An isoleucine in a short β-strand lies at the centre of this site on adenylate kinase from Bacteroidota, offering a binder both a hydrophobic side chain and a stretch of backbone. Helices and loops bearing charged residues surround it. The binder is a nanobody of 124 residues. All structures and effects on binding described here are computed, and none comes from experiment.

Target sequence: MKTFNNIIFIGGIHGVGKSSVCYNICSKLNIHHLSASELIKWDELNEDPKNKKVVDIPDTQKRLIIGLQQAVKDNKHYLLDGHYCLLNNGSEVTHVPLETFKQINPKLLILILGDISEIKDKLEVRDHKRYDVGLLKSLQNEELTYAKHLSKSLGIDLLIGNKDEYSVIMNSLPKFLGEND

Starting nanobody: QVQLQESGGGLVQAGGSLKLSCTASGLTIKNYLMGWFRQIARKKREFVASIIALADYTNYLDSVKGRFIISRDDAKNTLYLQMNSLKPEDTAVYYCAATSVYLLSNPSEFFDYWGQGTQVTVSS

Predicted structure:
């Protein structure tokens, strides 16, 4: 049973600039921000905020759906801020399961891409540790590959942008919010 | 003001090669989905190739795979299409296009910016 019909999903790896894109979208359009990490209560699962690895991906995704059931109201639209791919404890790129996306039932997928060199520099300053360029590149490339797979599997559109150029995303979103009906 | 300017078209014998260029102003091609399309008279524009720089992604029309190579030079803000082993059926006006949107169902309808086109003619 589908329980949601008012969610747009936005992904992109850490450091890509997704927060500023989300802020601008929600400040200009009638859509409310939800953070996947906040809905999962990420701090309770992982006490090290610099650790981007997910200990138990299946449990985390179940907690996300429970959080959405509590937070989502029928008369609003939501921009769900998350990731298409995660790193497991072995630093391996892992997909968020297709079944999780089927339960979210998004109307639209959005992916924010970024320059790997800029992302690496931003994360190294923020976290005070070195990041592997190859791993960041692999993670972002897999985000794109998997997002395209999800778009095909769910029969919904995928919009791609970056922090410096997302005006077409902004101009396309009202169609999905029903503002022209 | 965004402008895309194609060059490098011309007349070539079958089996020959051409390299098309598209110089952009008013946008940074690294931040866009860049593409090449072609049009034979009285027909719809046909997708040829696309590139997403930020994700090392390229895509090609099946009939040009292995013969055409899309590439870019970010410092010159220029997109390229190397066309090898040209055939008479490759004869068309070739267009450079740009978008920050990828739509699975209708990708050509959502390109926001287009060049004026450059003619490629392949003689038998």

Numbering runs sequentially along each chain, without an antibody scheme. Every residue named below with a number of 113 or higher is the target's, and the rest are the nanobody's. The starting design, which is the initial running best, meets the target with all three CDR loops, and CDR3 lies against the strand carrying that isoleucine, Ile160.

The first variant, Tyr32Leu/Tyr102Pro, replaces a CDR1 tyrosine hydrogen-bonded to Glu165 and a CDR3 tyrosine resting against Lys148 and Ile160. It is predicted to diminish binding greatly, and no reliable complex emerges. Leucine lacks the hydroxyl and proline constrains the backbone, so either could be responsible.

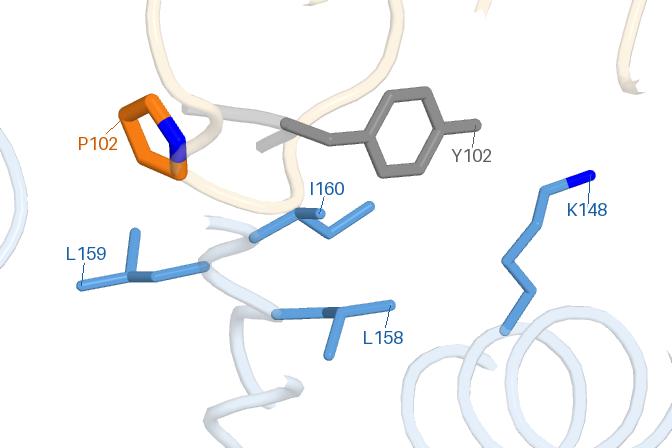
Tyr102Pro, laid onto the earlier pose beside Lys148 and Leu158 to Ile160, with the old side chain gray, the new one orange and target residues blue. These views use one predicted model apiece and draw its polar contacts as dashes; the description keeps to bonds found in a majority of the models.

Tyr102Val/Asp112Ala changes the same CDR3 tyrosine, along with an aspartate that only grazes Val168. The result is a predicted gain, and this becomes the running best. Val102 keeps contact with Ile160 and adds a hydrogen bond between their backbones, while Ala112 has no steady partner. A small, β-branched residue probably lets the loop draw closer to the strand, though removing the charge may also matter.

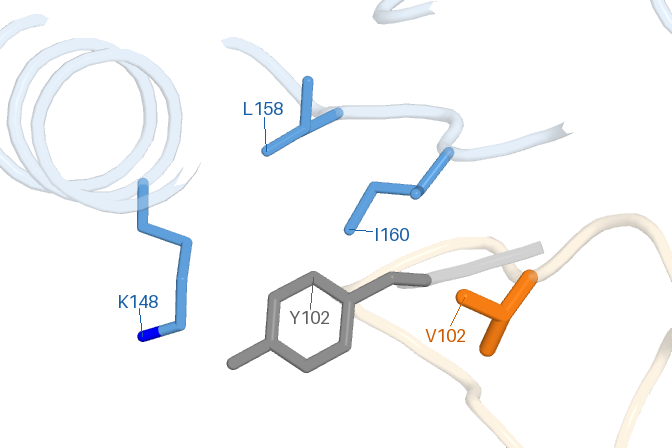
Tyr102Val with Lys148, Leu158 and Ile160.

Leu103Ser/Phe111Tyr alters a CDR3 leucine lying against Asp157 and Leu159, and a phenylalanine with no lasting target contact. The pair is predicted to boost binding and is carried forward. Ser103 only brushes Asp157 and Leu158, and Tyr111 stays clear of the target. A small polar residue may suit the acidic neighbour better, but the contacts do not explain the gain.

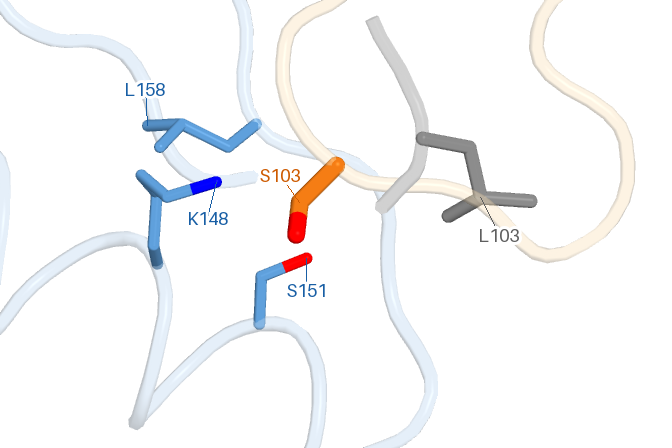
Leu103Ser near Lys148, Ser151 and Leu158, with the old binder laid onto the new pose.

Ser103Ile/Leu104Arg changes that serine and the adjacent leucine, both in slight contact with Asp157. A large predicted loss follows. Ile103 leans on Asp157, Arg104 lies against Lys152, and Ile52 in CDR2 parts from Ile160. Placing a hydrocarbon by a carboxylate and one positive charge by another may both be costly.

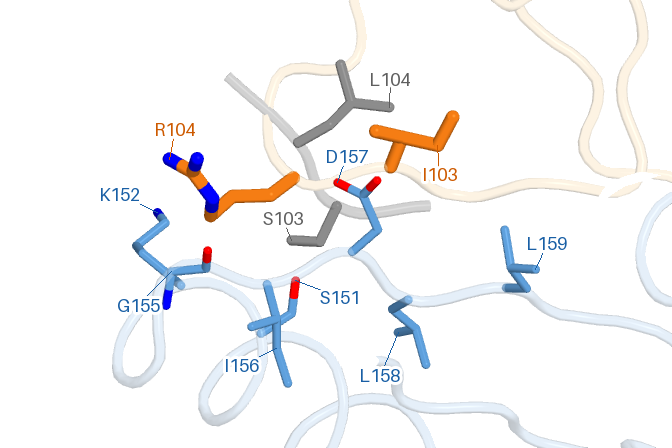
Ser103Ile/Leu104Arg with Ser151, Lys152 and Gly155 to Leu159.

In CDR2, Ile52 touches Leu144 and Ile160, while Leu54 sits against Leu113 and Gly114 and makes a backbone hydrogen bond with Gln140. Ile52Leu/Leu54Ser is predicted to diminish binding sharply, leaving no trustworthy pose. Serine gives up most of leucine's nonpolar surface, a plausible cause, although the altered branching at 52 could contribute.

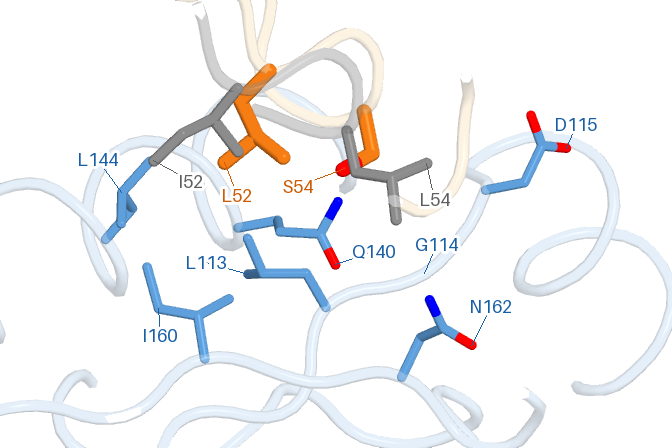
Ile52Leu/Leu54Ser amid Leu113 to Asp115, Gln140, Leu144, Ile160 and Asn162.

Asn31Asp/Asp56Ser edits a CDR1 asparagine that contacts Asn162 and hydrogen-bonds to Glu165, and a CDR2 aspartate that forms a salt bridge with Lys137 and a hydrogen bond with Asn141. The variant brings a predicted loss. Asp31 bonds to Asn162 but sets its charge beside Glu165, and Ser56 scarcely reaches either former partner. The acid has apparently moved to a less welcoming place.

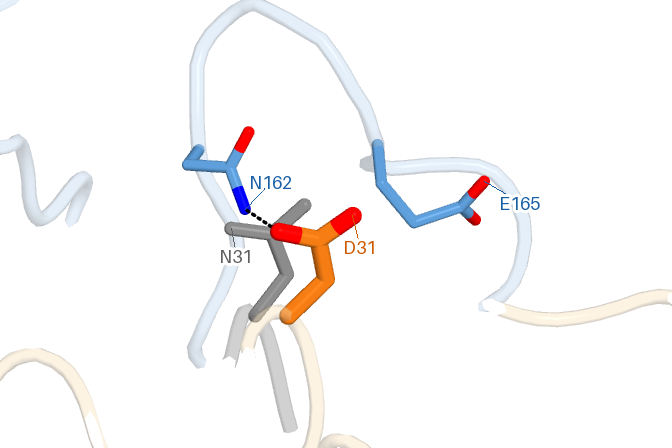
Asn31Asp with Asn162 and Glu165.

Leu33Ala/Ser100Val trims a CDR1 leucine that just reaches Ile160, and replaces a CDR3 serine that hydrogen-bonds to the Ile160 backbone and touches Val168. This is predicted to boost binding and becomes the running best. Val100 nestles against Glu165 and Val168, Ala33 makes no steady contact, and Tyr57 now reaches Ile160. Better nonpolar contact seems to outweigh the loss of the serine's bonds and of the Asp56 salt bridge.

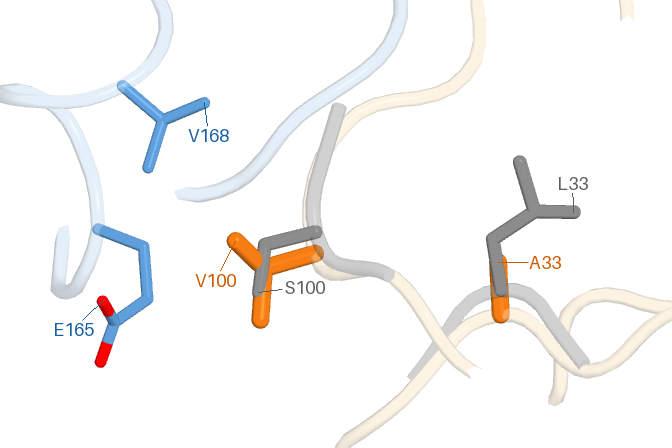
Leu33Ala/Ser100Val with Glu165 and Val168, the old binder laid onto the new pose.

Ser105Phe/Asn106His replaces a CDR3 serine that bonds to Asp157 through both backbone and side chain, and an asparagine at the fringe of the same aspartate. The outcome is a predicted loss. Neither new residue holds on to the target, and the nanobody shifts, separating Tyr57 from Ile160. Losing the serine's hydrogen bonds is the likeliest reason.

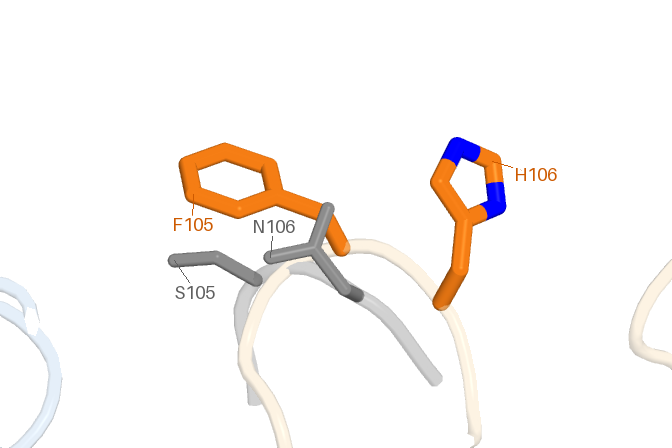
Ser105Phe/Asn106His, the old binder laid onto the new pose, with no target residue near enough to draw.

Val100 contacts Glu165 and Val168, and its neighbour Val101 contacts Val168 and Ile169. Enlarging both in Val100Tyr/Val101Tyr is predicted to diminish binding greatly. Tyr100 touches Ile160 and Val168, but Tyr101 leaves the helix and only skims Leu158 and Ile160 as the pose moves. Two rings are probably too much for this space.

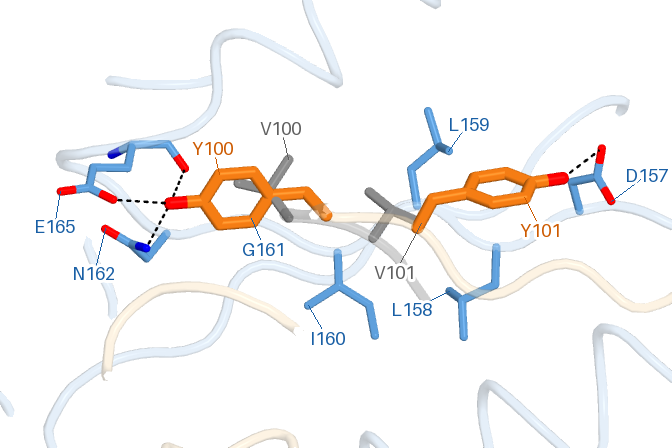
Val100Tyr/Val101Tyr with Asp157 to Asn162 and Glu165, the old binder laid onto the new pose.

Asn31Ser/Leu104Tyr pairs an edit at an asparagine now hardly touching Asn162 with one at a well-engaged leucine, which lies against Lys148 and Leu158 and makes backbone hydrogen bonds with Asp157 and Leu158. It gives a predicted loss. In a shifted pose, Ser31 meets Glu165, while Tyr104 retains only a faint contact with Lys148. The ring may fit too poorly to keep the backbone on the strand.

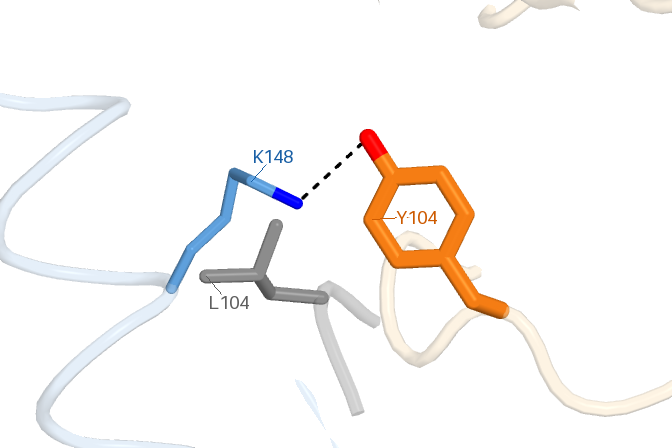
Leu104Tyr beside Lys148, with the old binder laid onto the new pose.

Ile52Val/Ser103Gly shortens the isoleucine resting on Ile160 and the serine, which in the running best hydrogen-bonds to Asp157. Binding is predicted to diminish. The nanobody moves, with Val52 touching Leu144 and the Gly103 backbone bonding to Ser151. These contacts apparently fail to make up for those with Ile160 and Asp157.

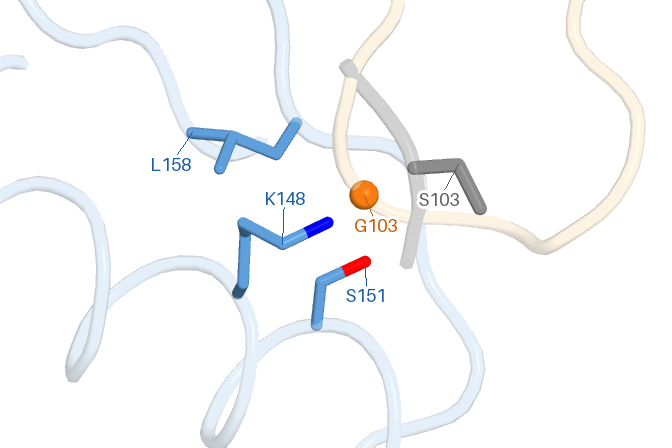
Ser103Gly near Lys148, Ser151 and Leu158, with the old binder laid onto the new pose.

Ile52Ser/Leu54Ile again alters the CDR2 residue on Ile160, together with the leucine that covers Leu113 to Asp115 and bonds to Gln140. The predicted loss is large, and the complex cannot be placed with confidence. As in the earlier edit of this pair, one hydrophobic residue becomes serine and the other changes shape, suggesting that this patch needs well-fitted nonpolar side chains.

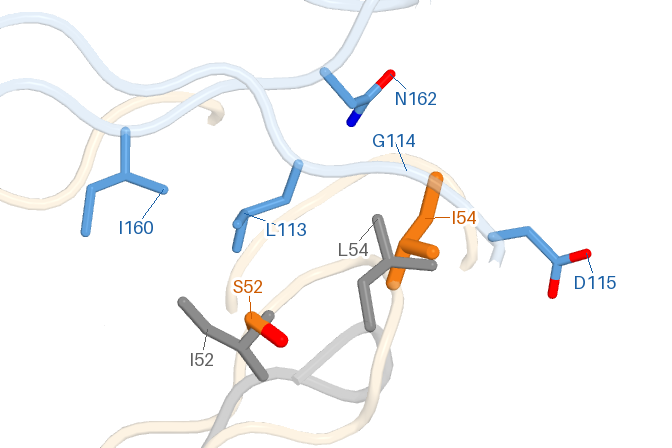
Ile52Ser/Leu54Ile with Leu113 to Asp115, Ile160 and Asn162.

Val102Pro/Ser103Ala changes the valine whose backbone pairs with Ile160 and the serine bonded to Asp157. It is predicted to diminish binding steeply, with no dependable pose. Proline has no amide hydrogen and alanine no hydroxyl, so both bonds may be forfeited. Both variants with Pro102 fare this way, though each carries another edit.

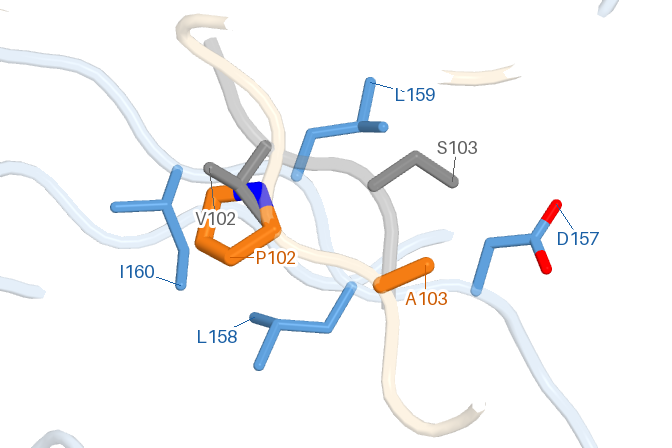
Val102Pro/Ser103Ala along Asp157 to Ile160.

Ala55 in CDR2 touches Leu113, and Phe110 in CDR3 spreads over Leu159, Val168 and Ser172. Ala55Tyr/Phe110Pro produces a large predicted loss and no convincing placement. Tyrosine may crowd the alanine's niche, while proline removes a broad aromatic contact; their effects cannot be separated.

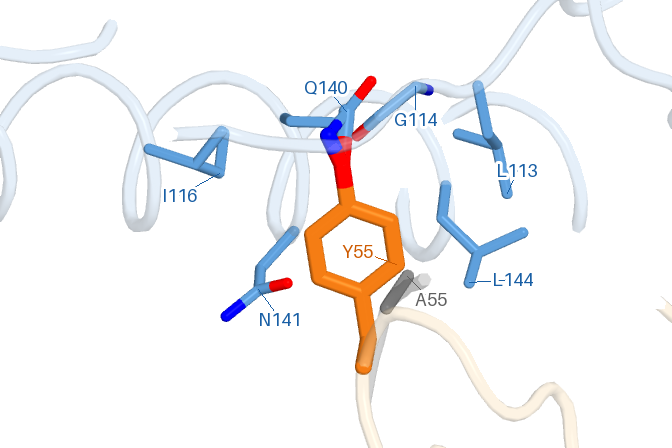
Ala55Tyr among Leu113, Gly114, Ile116, Gln140, Asn141 and Leu144.

Val102Phe/Asn106Lys replaces the valine paired with Ile160 and the asparagine that grazes Asp157. Here the prediction is a large loss. Phe102 touches Lys148 and Ile160, as the original tyrosine did, and likewise lacks the backbone bond. Lys106 finds no steady partner, and Ile52 and Tyr57 both leave Ile160. A ring at 102 seems to hold the nanobody off the strand.

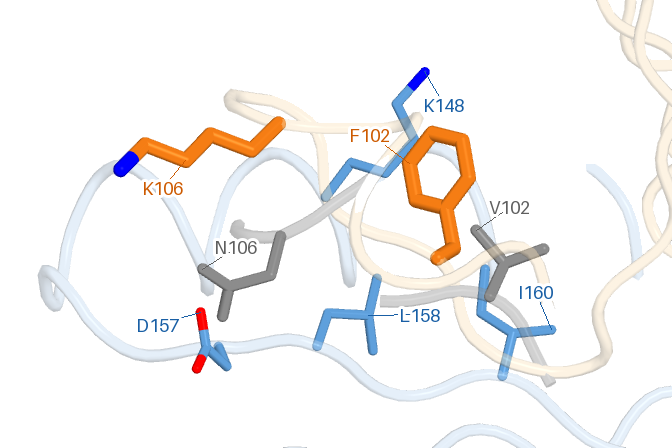
Val102Phe/Asn106Lys with Lys148, Asp157, Leu158 and Ile160.

Asp56Tyr/Ser103Arg enlarges two hydrogen-bonding residues, the aspartate at Asn141 and the serine at Asp157. The pair is predicted to diminish binding greatly. Tyr56 reaches Ile116 and Lys137 and keeps the backbone bond to Asn141, and Arg103 forms a salt bridge with Asp157. Yet the pose shifts, detaching Tyr57 from Ile160 and Val100 from Glu165, so the new contacts probably come at the expense of the overall fit.

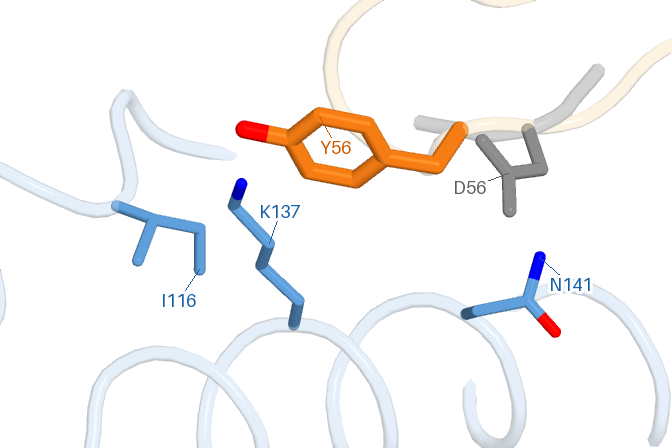
Asp56Tyr with Ile116, Lys137 and Asn141.

Ile52Phe/Phe110Ile exchanges the side chains of the residue on Ile160 and the residue spanning Leu159, Val168 and Ser172. A large predicted loss results. Phe52 still touches Ile160, but Ile110 merely brushes Ser172, and CDR2 loses backbone bonds to Gln140 and Asn141. Both replacements are hydrophobic, which suggests that size and shape matter too.

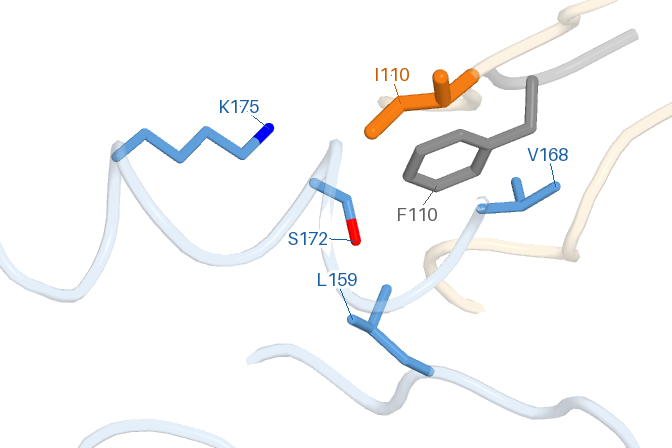
Phe110Ile with Leu159, Val168, Ser172 and Lys175.

Ser103Thr/Ser105Asp alters both serines that hydrogen-bond to Asp157. It is predicted to diminish binding sharply. Thr103 makes only glancing contact with Ser151 and Asp157, and Asp105 forms a salt bridge with Lys152 in a shifted pose. Repulsion between the two aspartates may drive the loop from its place.

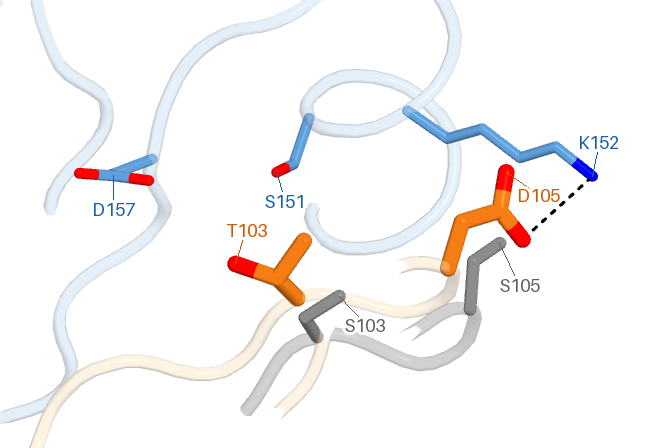
Ser103Thr/Ser105Asp with Ser151, Lys152 and Asp157, the old binder laid onto the new pose.

The best design overall combines Tyr102Val/Asp112Ala, Leu103Ser/Phe111Tyr and Leu33Ala/Ser100Val. It shows a large predicted gain over the start, and its interface is modelled with confidence.

Final nanobody: QVQLQESGGGLVQAGGSLKLSCTASGLTIKNYAMGWFRQIARKKREFVASIIALADYTNYLDSVKGRFIISRDDAKNTLYLQMNSLKPEDTAVYYCAATVVVSLSNPSEFYAYWGQGTQVTVSS

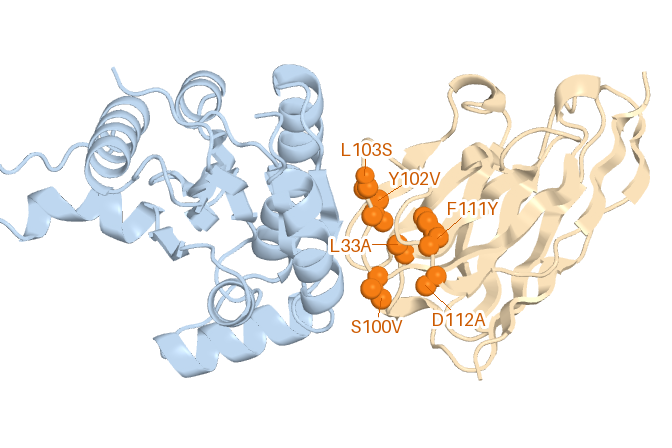
The final complex, with the target pale blue, the nanobody pale orange and side chains that differ from the start as orange spheres.

Because the edits came in pairs, preferences at single positions remain inferences. The predictions favor a CDR3 that lies close along the target strand, with backbone bonds from Val102 to Ile160 and from Leu104 to Leu158, and small hydroxyl side chains at 103 and 105 for Asp157. They favor compact hydrophobic residues at 100 and 101 against Val168 and Ile169, and an aromatic ring at 110 over Leu159, Val168 and Ser172, with Glu109 pairing with Lys175 alongside. In CDR2 they favor Ile52 and Tyr57 on Ile160, Leu54 and a small Ala55 on Leu113, and Asp56 bonded to Asn141.

They weigh against proline at 102 or 110, rings at 100 to 102, 104 and 105, serine in place of the CDR2 hydrophobic residues, and added acids near Asp157 or Glu165. New salt bridges at the margins, such as that between Lys30 and Asp115, recur in variants predicted to bind less well, and appear to be a poor exchange for a close fit around Ile160.